The target was a nuclear transport factor 2 family protein from an unclassified Rhodoblastus, possibly a single domain of it. The site comprised a loop, the strand following it and a neighboring helix, with a few outlying residues.

Target sequence: MQSDDALHRLGAVDREMIEHRLRTIFERRAEGDIPGMLEYAAEDILYSTRGNWTLYPFVQTVRGKEAVRKILATVDVMYENFGSNIHELVIDGDRAALHRTSHLRNRGTGERIAIDVCDFARFRDGLIVEFAEYPDSAALMR

The starting binder was a nanobody (VHH): DVQLVESGGGLVQPGGSLRLSCAASESFLELLIMAWYRQGPGEQRELVAVIVGDGNANYADSVKGRFTISRDNAKNMVYLLMSNLRPEDTAVYYCNRFFQEPWGQGTQVTVSS

Modelled complex:
Amino acid sequence: MQSDDALHRLGAVDREMIEHRLRTIFERRAEGDIPGMLEYAAEDILYSTRGNWTLYPFVQTVRGKEAVRKILATVDVMYENFGSNIHELVIDGDRAALHRTSHLRNRGTGERIAIDVCDFARFRDGLIVEFAEYPDSAALMR
Amino acid sequence: DVQLVESGGGLVQPGGSLRLSCAASESFLELLIMAWYRQGPGEQRELVAVIVGDGNANYADSVKGRFTISRDNAKNMVYLLMSNLRPEDTAVYYCNRFFQEPWGQGTQVTVSS
């Protein structure tokens, strides 16, 4: 049997990797680097945006990297994304939850918007297989 | 600038069907959110359906199960297939992109016996 120390080190490596990849994804989002964001996504990723779709029309669930690419690209037509401030990141095994403030500019109105978002992610073999975001839908109408 | 022109409205009996069409300029449609709205007499314009990407859609509760939004990116078209129409579906129907300020003329749907 592996020692407790060996199992602890494996868990610490997984946590460090998960945190690094999530932080990198949001850095790449701020740079407009959608291909770079998707480097850490599984081919069959399940991606969800939750909330009131009458307030934010990107509320939906899609499967697959290409579907995620199309949604992110469409969001970028409507909003300029300046990235996120991550306030809290909780990692338990292969899952993460985070609370962040996303900073956007509505390209149509020119208005700068700061919205709170909570996210849940699940990893498998170093790749995201599920990602669900819960943004403040009312703030995104502005 | 994308131009949107609605068509396909008309007078139908309750229980009938119509397909509305929305012609869009150029290939922007592939990356855009497209939506249908409606406005009845003396009412505020309300969101009826939205399609994002290749076919993920949301519907107002009042039309769910009866209306279907779809798109044909090769033709730059968005459609609203309306079935089992009711008198309360009577309205001017508008197609729009998210954040488009100017509205088109819309297409009138009248459900009446």
């Amino acid at each position: 049997m592996q020692s407790d120390d060996a199992l602890h080190r494996l868990g610490a490596v997984d946590r460090e990797m998960i945190e690094h990849r999530l932080r990198t994804i949001f850095e790449r989002r701020a740079e407009g680097d959608i291909p770079g964001m998707l480097e850490y996504a599984a081919e069959d990723i399940l991606y969800s945006t939750r909330g009131n779709w009458t307030l934010y029309p990107f509320v939906q669930t899609v499967r697959g990297k290409e579907a995620v690419r199309k949604i992110l690209a469409t969001v970028d037509v409507m909003y300029e994304n300046f990235g996120s401030n991550i306030h809290e990141l909780v990692i338990d095994g292969d899952r993460a939850a985070l609370h962040r403030t996303s900073h956007l500019r509505n390209r149509g109105t020119g208005e700068r918007i700061a919205i709170d978002v909570c996210d849940f992610a699940r990893f498998r073999d170093g790749l995201i297989v599920e990602f669900a975001e819960y943004p403040d839908s009312a703030a995104l109408m502005r | 600038d994308v131009q949107l022109v609605e068509s396909g409205g008309g007078l139908v009996q309750p229980g009938g069907s119509l397909r509305l069409s929305c012609a869009a300029s150029e290939s922007f449609l592939e990356l855009l959110i497209m939506a249908w709205y409606r406005q009845g007499p003396g009412e505020q314009r309300e969101l009826v359906a939205v399609i994002v990407g290749d076919g993920n859609a949301n519907y107002a509760d009042s039309v769910k199960g009866r209306f279907t939004i779809s798109r044909d990116n090769a033709k730059n078209m968005v459609y609203l297939l309306m079935s089992n129409l009711r008198p309360e579906d009577t309205a001017v129907y508008y197609c729009n992109r998210f954040f488009q300020e100017p509205w088109g003329q819309g297409t009138q749907v009248t459900v009446s016996s």

Residues were numbered sequentially along each chain, without an antibody numbering scheme. All structures and outcomes here came from model predictions, and none from experiment. Each step made substitutions in the binder and compared the variant with the parent, the best design up to that point.

## Step 1: L32V, N58V

In the starting binder, L32 of CDR1 grazed target T74 and V77. N58 of CDR2 lay against target W53 and hydrogen-bonded to the backbone of target V59.

The predicted outcome of L32V with N58V was a loss of binding, and the parent was kept. The variant could not be placed with confidence. A valine side chain cannot hydrogen-bond, so losing the link to the target backbone was a plausible cause, though L32V may have contributed.

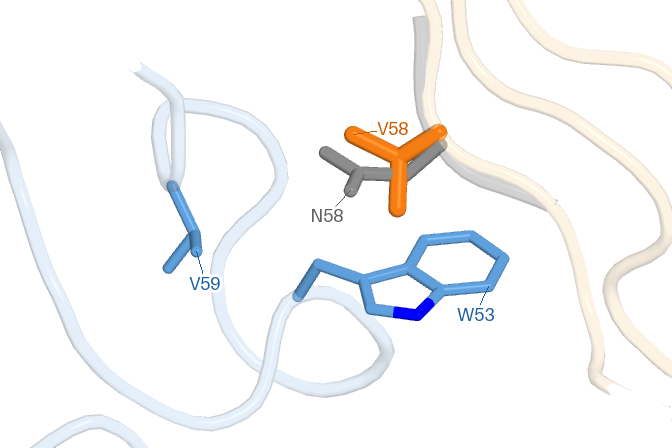
N58V laid onto the parent's pose near target W53 and V59, with the old side chain gray, the new one orange and target residues blue. Each close-up shows one of several predicted models, with close polar atoms joined by dashes; the description keeps to bonds found in a majority of the models.

## Step 2: L32F, V50A, R97M, F98Y

Binder L32 lightly touched the target helix, and V50 of CDR2 rested on target W53. In CDR3, R97 had no steady contact, while F98 lay against target P57 and M78.

With these substitutions, the modelled complex seemed about as tightly bound, and the parent stayed. F32 reached target V77, A50 and Y98 kept their predecessors' partners, and M97 remained uninvolved. Binder F99 gained target P57 as binder V52 lost target F58. Keeping a nonpolar residue at 50 and a ring at 98 probably preserved the main packing.

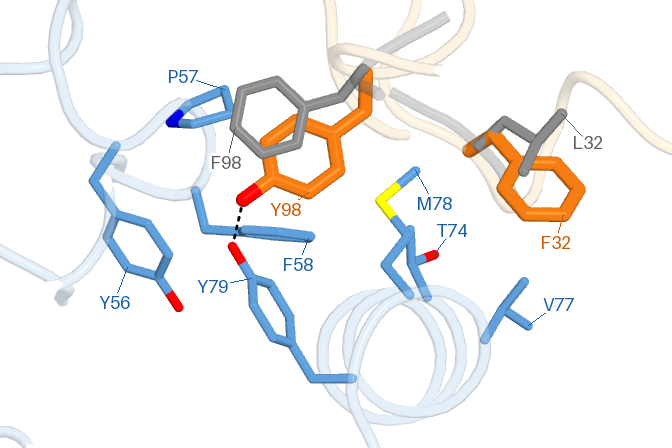
F98Y and L32F, with target P57, F58, T74, V77 and M78.

## Step 3: L31F, L32V, F98N, F99Y

The backbone of binder L31 in CDR1 hydrogen-bonded to target T74, with L32 alongside. Binder F98 covered target P57 and M78, and F99 just reached target M141.

For this set, predicted binding was lower, and it was dropped. No reliable pose emerged. F98N put a small polar amide where a ring had covered nonpolar surface, making it a reasonable suspect, but no substitution was isolated.

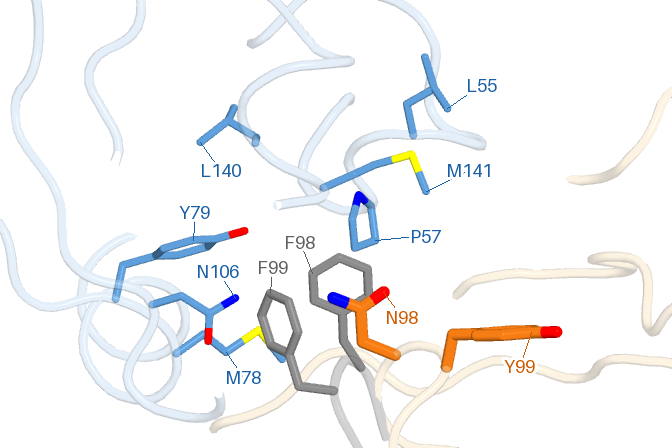
F98N and F99Y laid onto the parent's pose, with target L55, P57, M78 and M141.

## Step 4: L31S, L32T

Both binder leucines sat by the target helix, L31 bonding to T74 through its backbone and L32 brushing T74 and V77.

The computed outcome was a loss of binding, so the leucines stayed. The variant's position was uncertain. Serine retains the same backbone groups, so the contacts did not readily explain the loss. Small polar residues may have supported the shape of CDR1 less well.

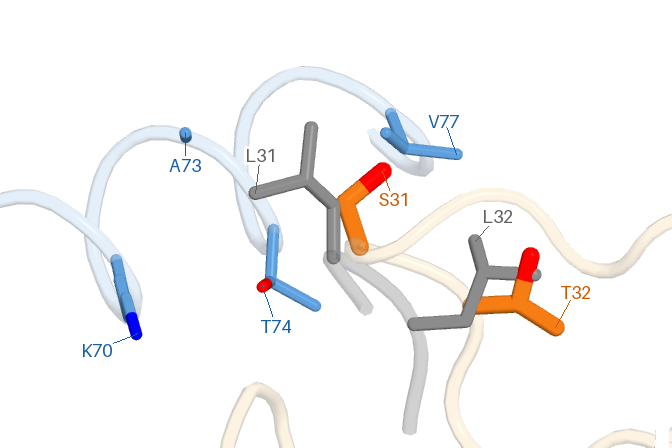
L31S and L32T, with target K70, A73, T74 and V77.

## Step 5: V52L

Binder V52, in CDR2, sat against target F58 and Q60.

With V52L, the predicted complex seemed more loosely bound, and valine was retained. No dependable pose was found. Leucine is also hydrophobic, but it is longer and branches farther from the backbone, which suggested that shape mattered here.

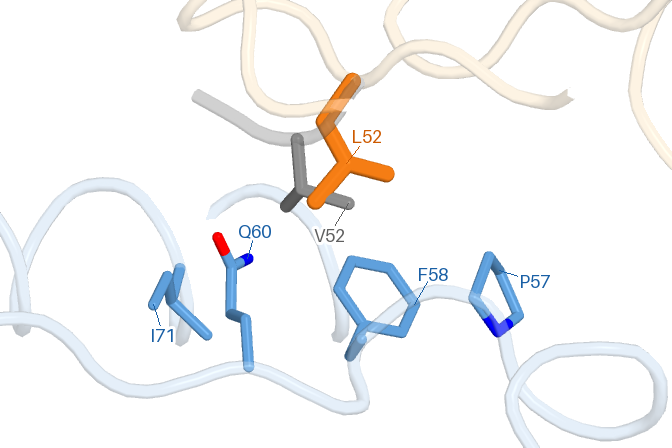
V52L, with target P57, F58, Q60 and I71.

## Step 6: I33Y

Binder I33, in CDR1, touched a nonpolar patch formed by target P57, F58 and M78.

For I33Y, predicted binding was lower, and the parent was unchanged. The variant did not settle convincingly on the target. A long, rigid tyrosine probably needed more room than this patch offered.

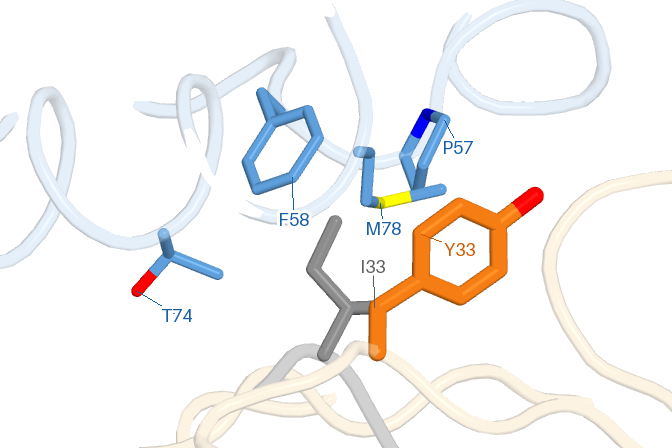
I33Y, with target P57, F58, T74 and M78.

## Step 7: N56F

Binder N56, in CDR2, lay against target Q60 and hydrogen-bonded to it.

The predicted outcome of N56F was a gain in binding, and the variant became the parent. The ring contacted target F58, Q60, I71 and T74, spanning loop, strand and helix. Binder V50 gained target P57, and binder V52 gained target T74 and M78. Meanwhile binder I33 lost target F58, and binder D54 lost its contact and salt bridge with target K70. Burying this largely nonpolar surface apparently outweighed the polar interactions given up.

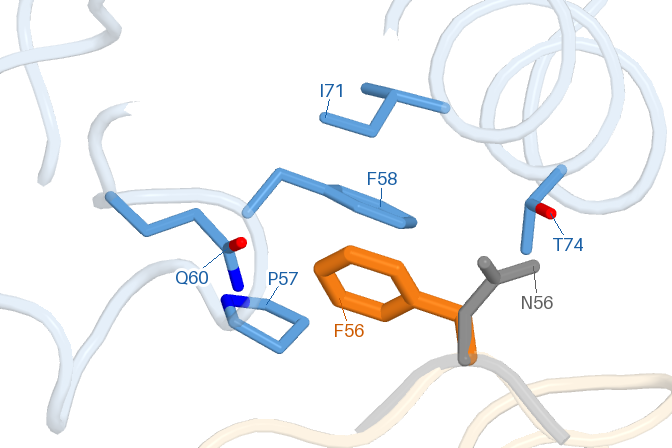
N56F, with the old binder laid onto the new pose beside target P57, F58, Q60, I71 and T74.

## Step 8: V50S, F98L

In the new parent, binder V50 touched target W53 and P57, and binder F98 lay along target T54, L55 and P57.

With V50S and F98L, the modelled complex seemed much more loosely bound, and both were discarded. No trustworthy pose remained. Alanine at 50 and tyrosine at 98 had been tolerated in step 2, so the likelier problems were a hydroxyl against nonpolar rings, the loss of the aromatic ring at 98, or both.

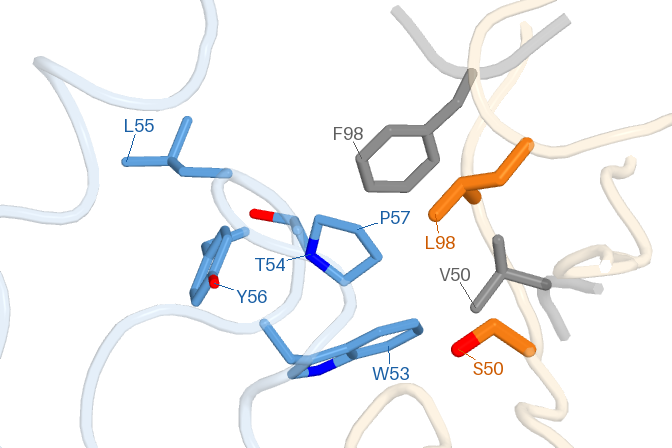
F98L and V50S, with target W53, T54, L55, Y56 and P57.

## Step 9: D54N

Binder D54, in CDR2, had made no steady target contact since step 7.

For D54N, predicted binding was lower, and the parent stood. N54 touched and hydrogen-bonded to target T74, while binder V52 lost target P57. The new bond may not have repaid the lost packing, though the contacts left the cause uncertain.

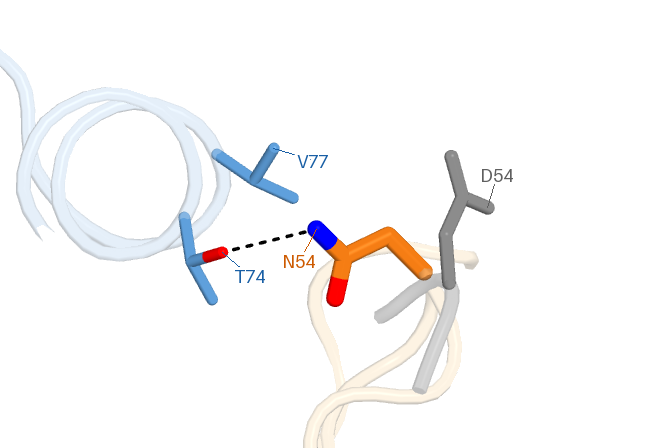
D54N, with target T74 and V77.

## Step 10: V50T, F56W, N58M, Y59I

All these positions were in CDR2. Binder V50 touched target W53 and P57, and F56 bridged target F58, Q60, I71 and T74. Binder N58 rested on target W53 and bonded to the backbone of target P57 and V59, while binder Y59 skimmed W53.

The computed outcome was a large loss of binding, and the set was rejected. The binder could not be positioned reliably. Methionine lacks the amide that bonded to the target loop, tryptophan may have been too bulky, and threonine added polarity, but their effects could not be separated.

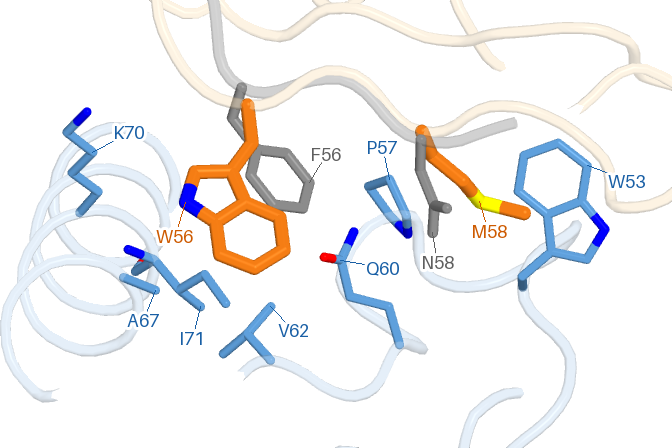
F56W and N58M laid onto the parent's pose, with target W53, P57, Q60, K70 and I71.

## Step 11: N58Y, F98Q

Binder N58 met target W53 and the backbone of P57 and V59, while binder F98 covered target T54, L55 and P57.

With N58Y and F98Q, the predicted complex seemed far more loosely bound, and neither was kept. The pose was uncertain. As in earlier losses, the amide at 58 and the ring at 98 had been removed, and either could have been responsible.

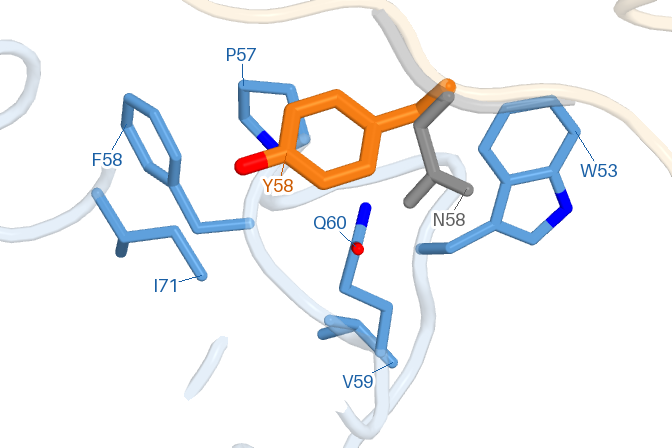
N58Y laid onto the parent's pose, with target W53, P57, F58, V59 and Q60.

## Step 12: L29S, D54N, N58Q, F99H

Binder L29, in CDR1, and D54 had no steady contacts. Binder N58 held the target loop at W53, P57 and V59, and binder F99 lay against target L55 and M141.

For this combination, predicted binding was higher, and all of it passed into the new parent. Q58 kept the W53 contact and the backbone bonds, as expected of another amide. H99 kept target L55 and M141 and added a hydrogen bond to the backbone of target T54. S29 made no steady contact, N54 bonded to target T74, and binder V52 lost target P57.

D54N alone had been unfavorable, so the gain probably came from the other substitutions or from the combination. Histidine's ability to both pack and hydrogen-bond was one candidate.

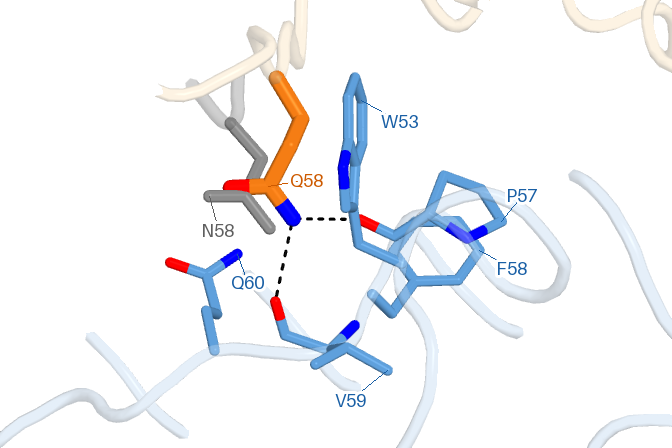
N58Q, with target W53, P57, F58, V59 and Q60.

## Step 13: L31V, Y59E

Binder L31 now touched target V77 and R107, and binder Y59 had only glancing contact with target W53.

The predicted outcome was a loss of binding, leaving the parent in place. V31 kept both partners and added target G108, while E59 still grazed W53. Binder Q58 gained a hydrogen bond to target Q60 but lost the one to the P57 backbone. Binder V52 lost target F58, and binder F56 lost target I71. Loosened CDR2 packing seemed to count for more than the additions.

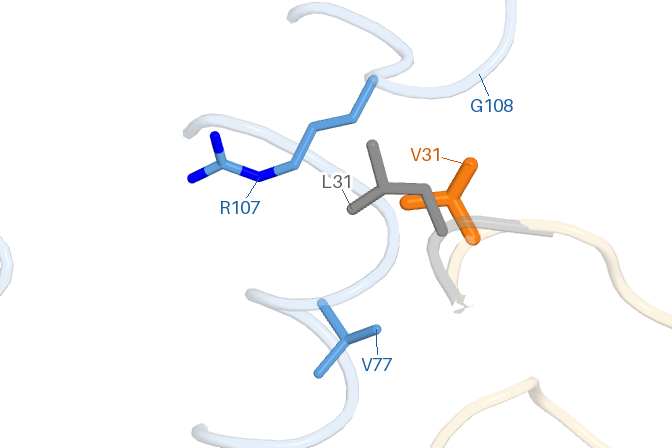
L31V, with target V77, R107 and G108.

## Step 14: I33A, G55D

Binder I33 touched target P57 and M78, while G55 of CDR2 had no steady contact.

With I33A and G55D, the modelled complex seemed more tightly bound, and this variant became the parent. A33 kept only M78, and D55 made no steady contact. Binder V52 and F56 both gained target P57, and binder L32 replaced L31 against target R107. The bond from binder N54 to target T74 disappeared, as did the contact of binder F98 with target T54.

A smaller residue at 33 may have let CDR2 settle closer, consistent with the loss seen with tyrosine, but an effect of G55D on loop shape could not be excluded.

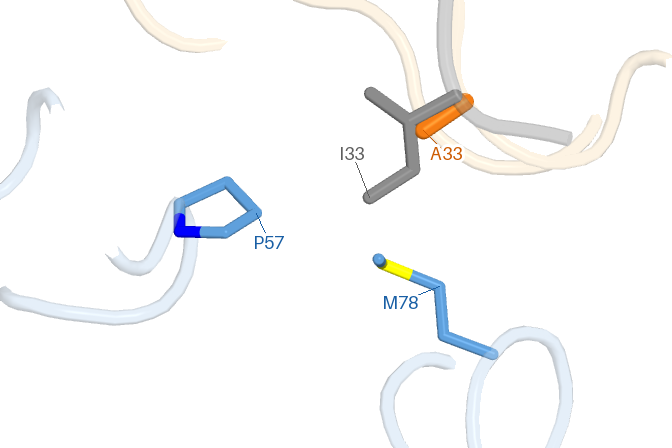
I33A, with target P57 and M78.

## Step 15: L32I, V52E, F56L, F98P

Binder L32 touched target R107, and V52 sat among target P57, F58, T74, V77 and M78. Binder F56 contacted target P57, F58, Q60, I71 and T74, and F98 covered target L55 and P57.

For this set, predicted binding was much lower, and it was dropped. No credible pose was obtained. The set placed a charge in a nonpolar pocket, removed aromatic rings and constrained CDR3 with proline, any of which could have been costly.

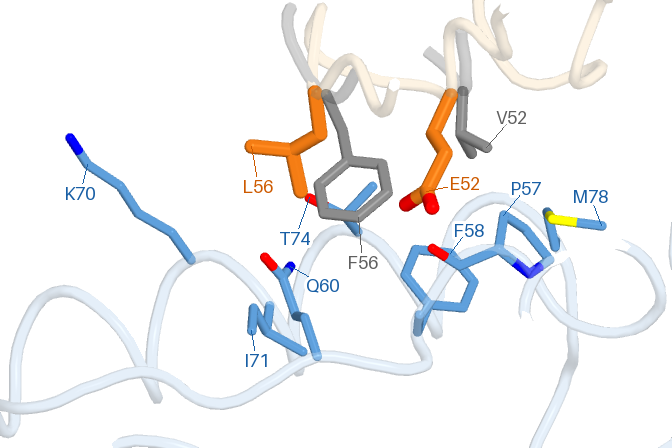
V52E and F56L laid onto the parent's pose, with target P57, F58, Q60, I71, T74 and M78.

## Step 16: L32F, G53D, F56D, Y59R

Binder L32 lay against target R107, and F56 bridged the target loop and helix. Binder G53, in CDR2, and Y59 only brushed target V77 and W53, respectively.

The computed outcome was a large loss of binding, and the parent remained. The variant had no well-defined placement. Aspartate at 56 would have faced target F58 and I71 with a charge, and aspartate at 53 might have crowded target V77, but neither was tested alone.

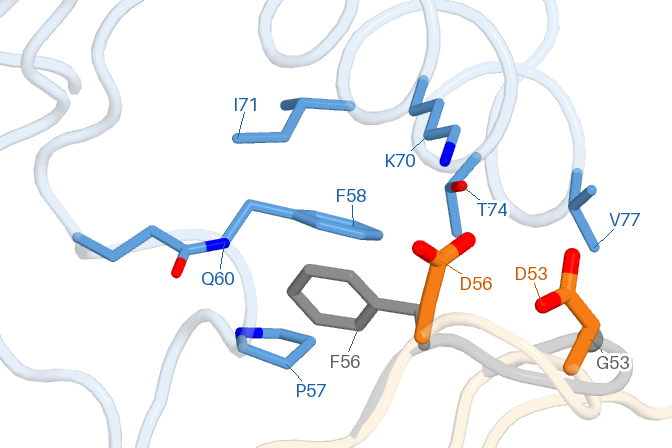
F56D and G53D laid onto the parent's pose, with target F58, Q60, I71, T74 and V77.

## Step 17: V52L

Binder V52 now reached both the target loop, at P57 and F58, and the helix, at T74, V77 and M78.

With V52L, the predicted complex seemed much more loosely bound, and valine stayed. L52 kept the loop contacts but lost the helix. Binder A33 lost target M78, F56 lost target P57 and L32 lost target R107, although binder L31 gained target V77 and F98 gained target Y56. Together with step 5, this suggested that the longer side chain propped the interface open.

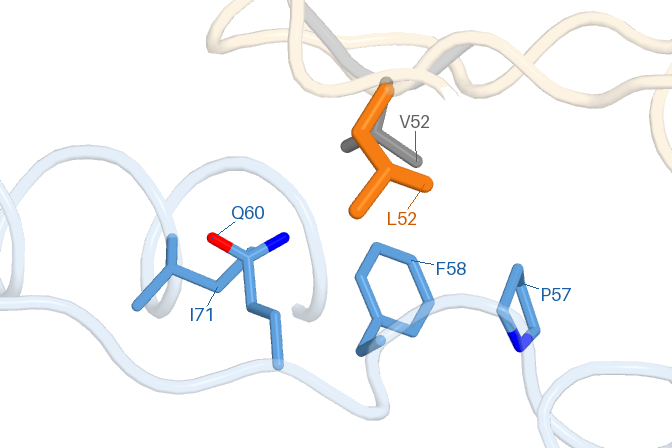
V52L, with the old binder laid onto the new pose beside target P57, F58, Q60 and I71.

## The resulting design

The best design was the parent from step 14: DVQLVESGGGLVQPGGSLRLSCAASESFSELLAMAWYRQGPGEQRELVAVIVGNDFAQYADSVKGRFTISRDNAKNMVYLLMSNLRPEDTAVYYCNRFHQEPWGQGTQVTVSS

It carried L29S, I33A, D54N, G55D, N56F, N58Q and F99H. It was predicted to bind far better than the start, with moderate confidence in the modelled interface.

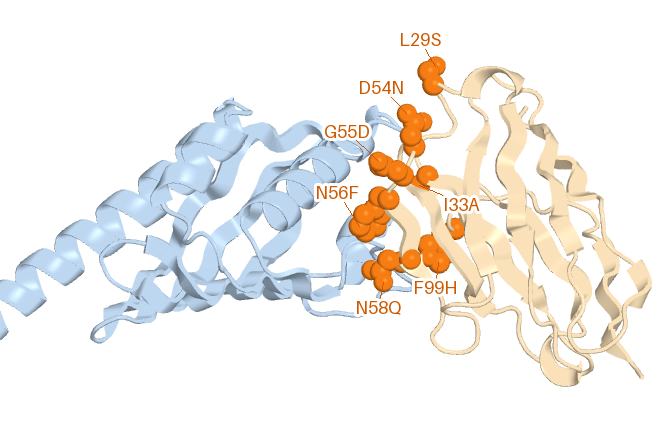
The whole final complex, with the target pale blue, the binder pale orange and side chains that differ from the start as orange spheres.

## What this target wants

The predictions favored a close, mostly nonpolar fit between the target's P57 and F58 and its helix from I71 to M78. On the binder, that meant a compact valine at 52 and phenylalanine at 56, the only substitution that improved predicted binding on its own. A small residue at 33, facing target M78, also appeared suitable.

Along the target loop, they favored an amide at binder 58 for the P57 and V59 backbone, a small nonpolar residue at 50 and an aromatic ring at 98 over target L55 and P57. Histidine at 99 could bond to the target T54 backbone while touching M141. Binder framework residues L47 and A60 helped cover target W53.

The clearest thing to avoid was extra bulk at binder 33 or 52. Charges at 52 or 56, and loss of the amide at 58 or the ring at 98, were also disfavored, though only in combination with other changes. An added hydrogen bond did not reliably improve predicted binding when central packing was lost with it.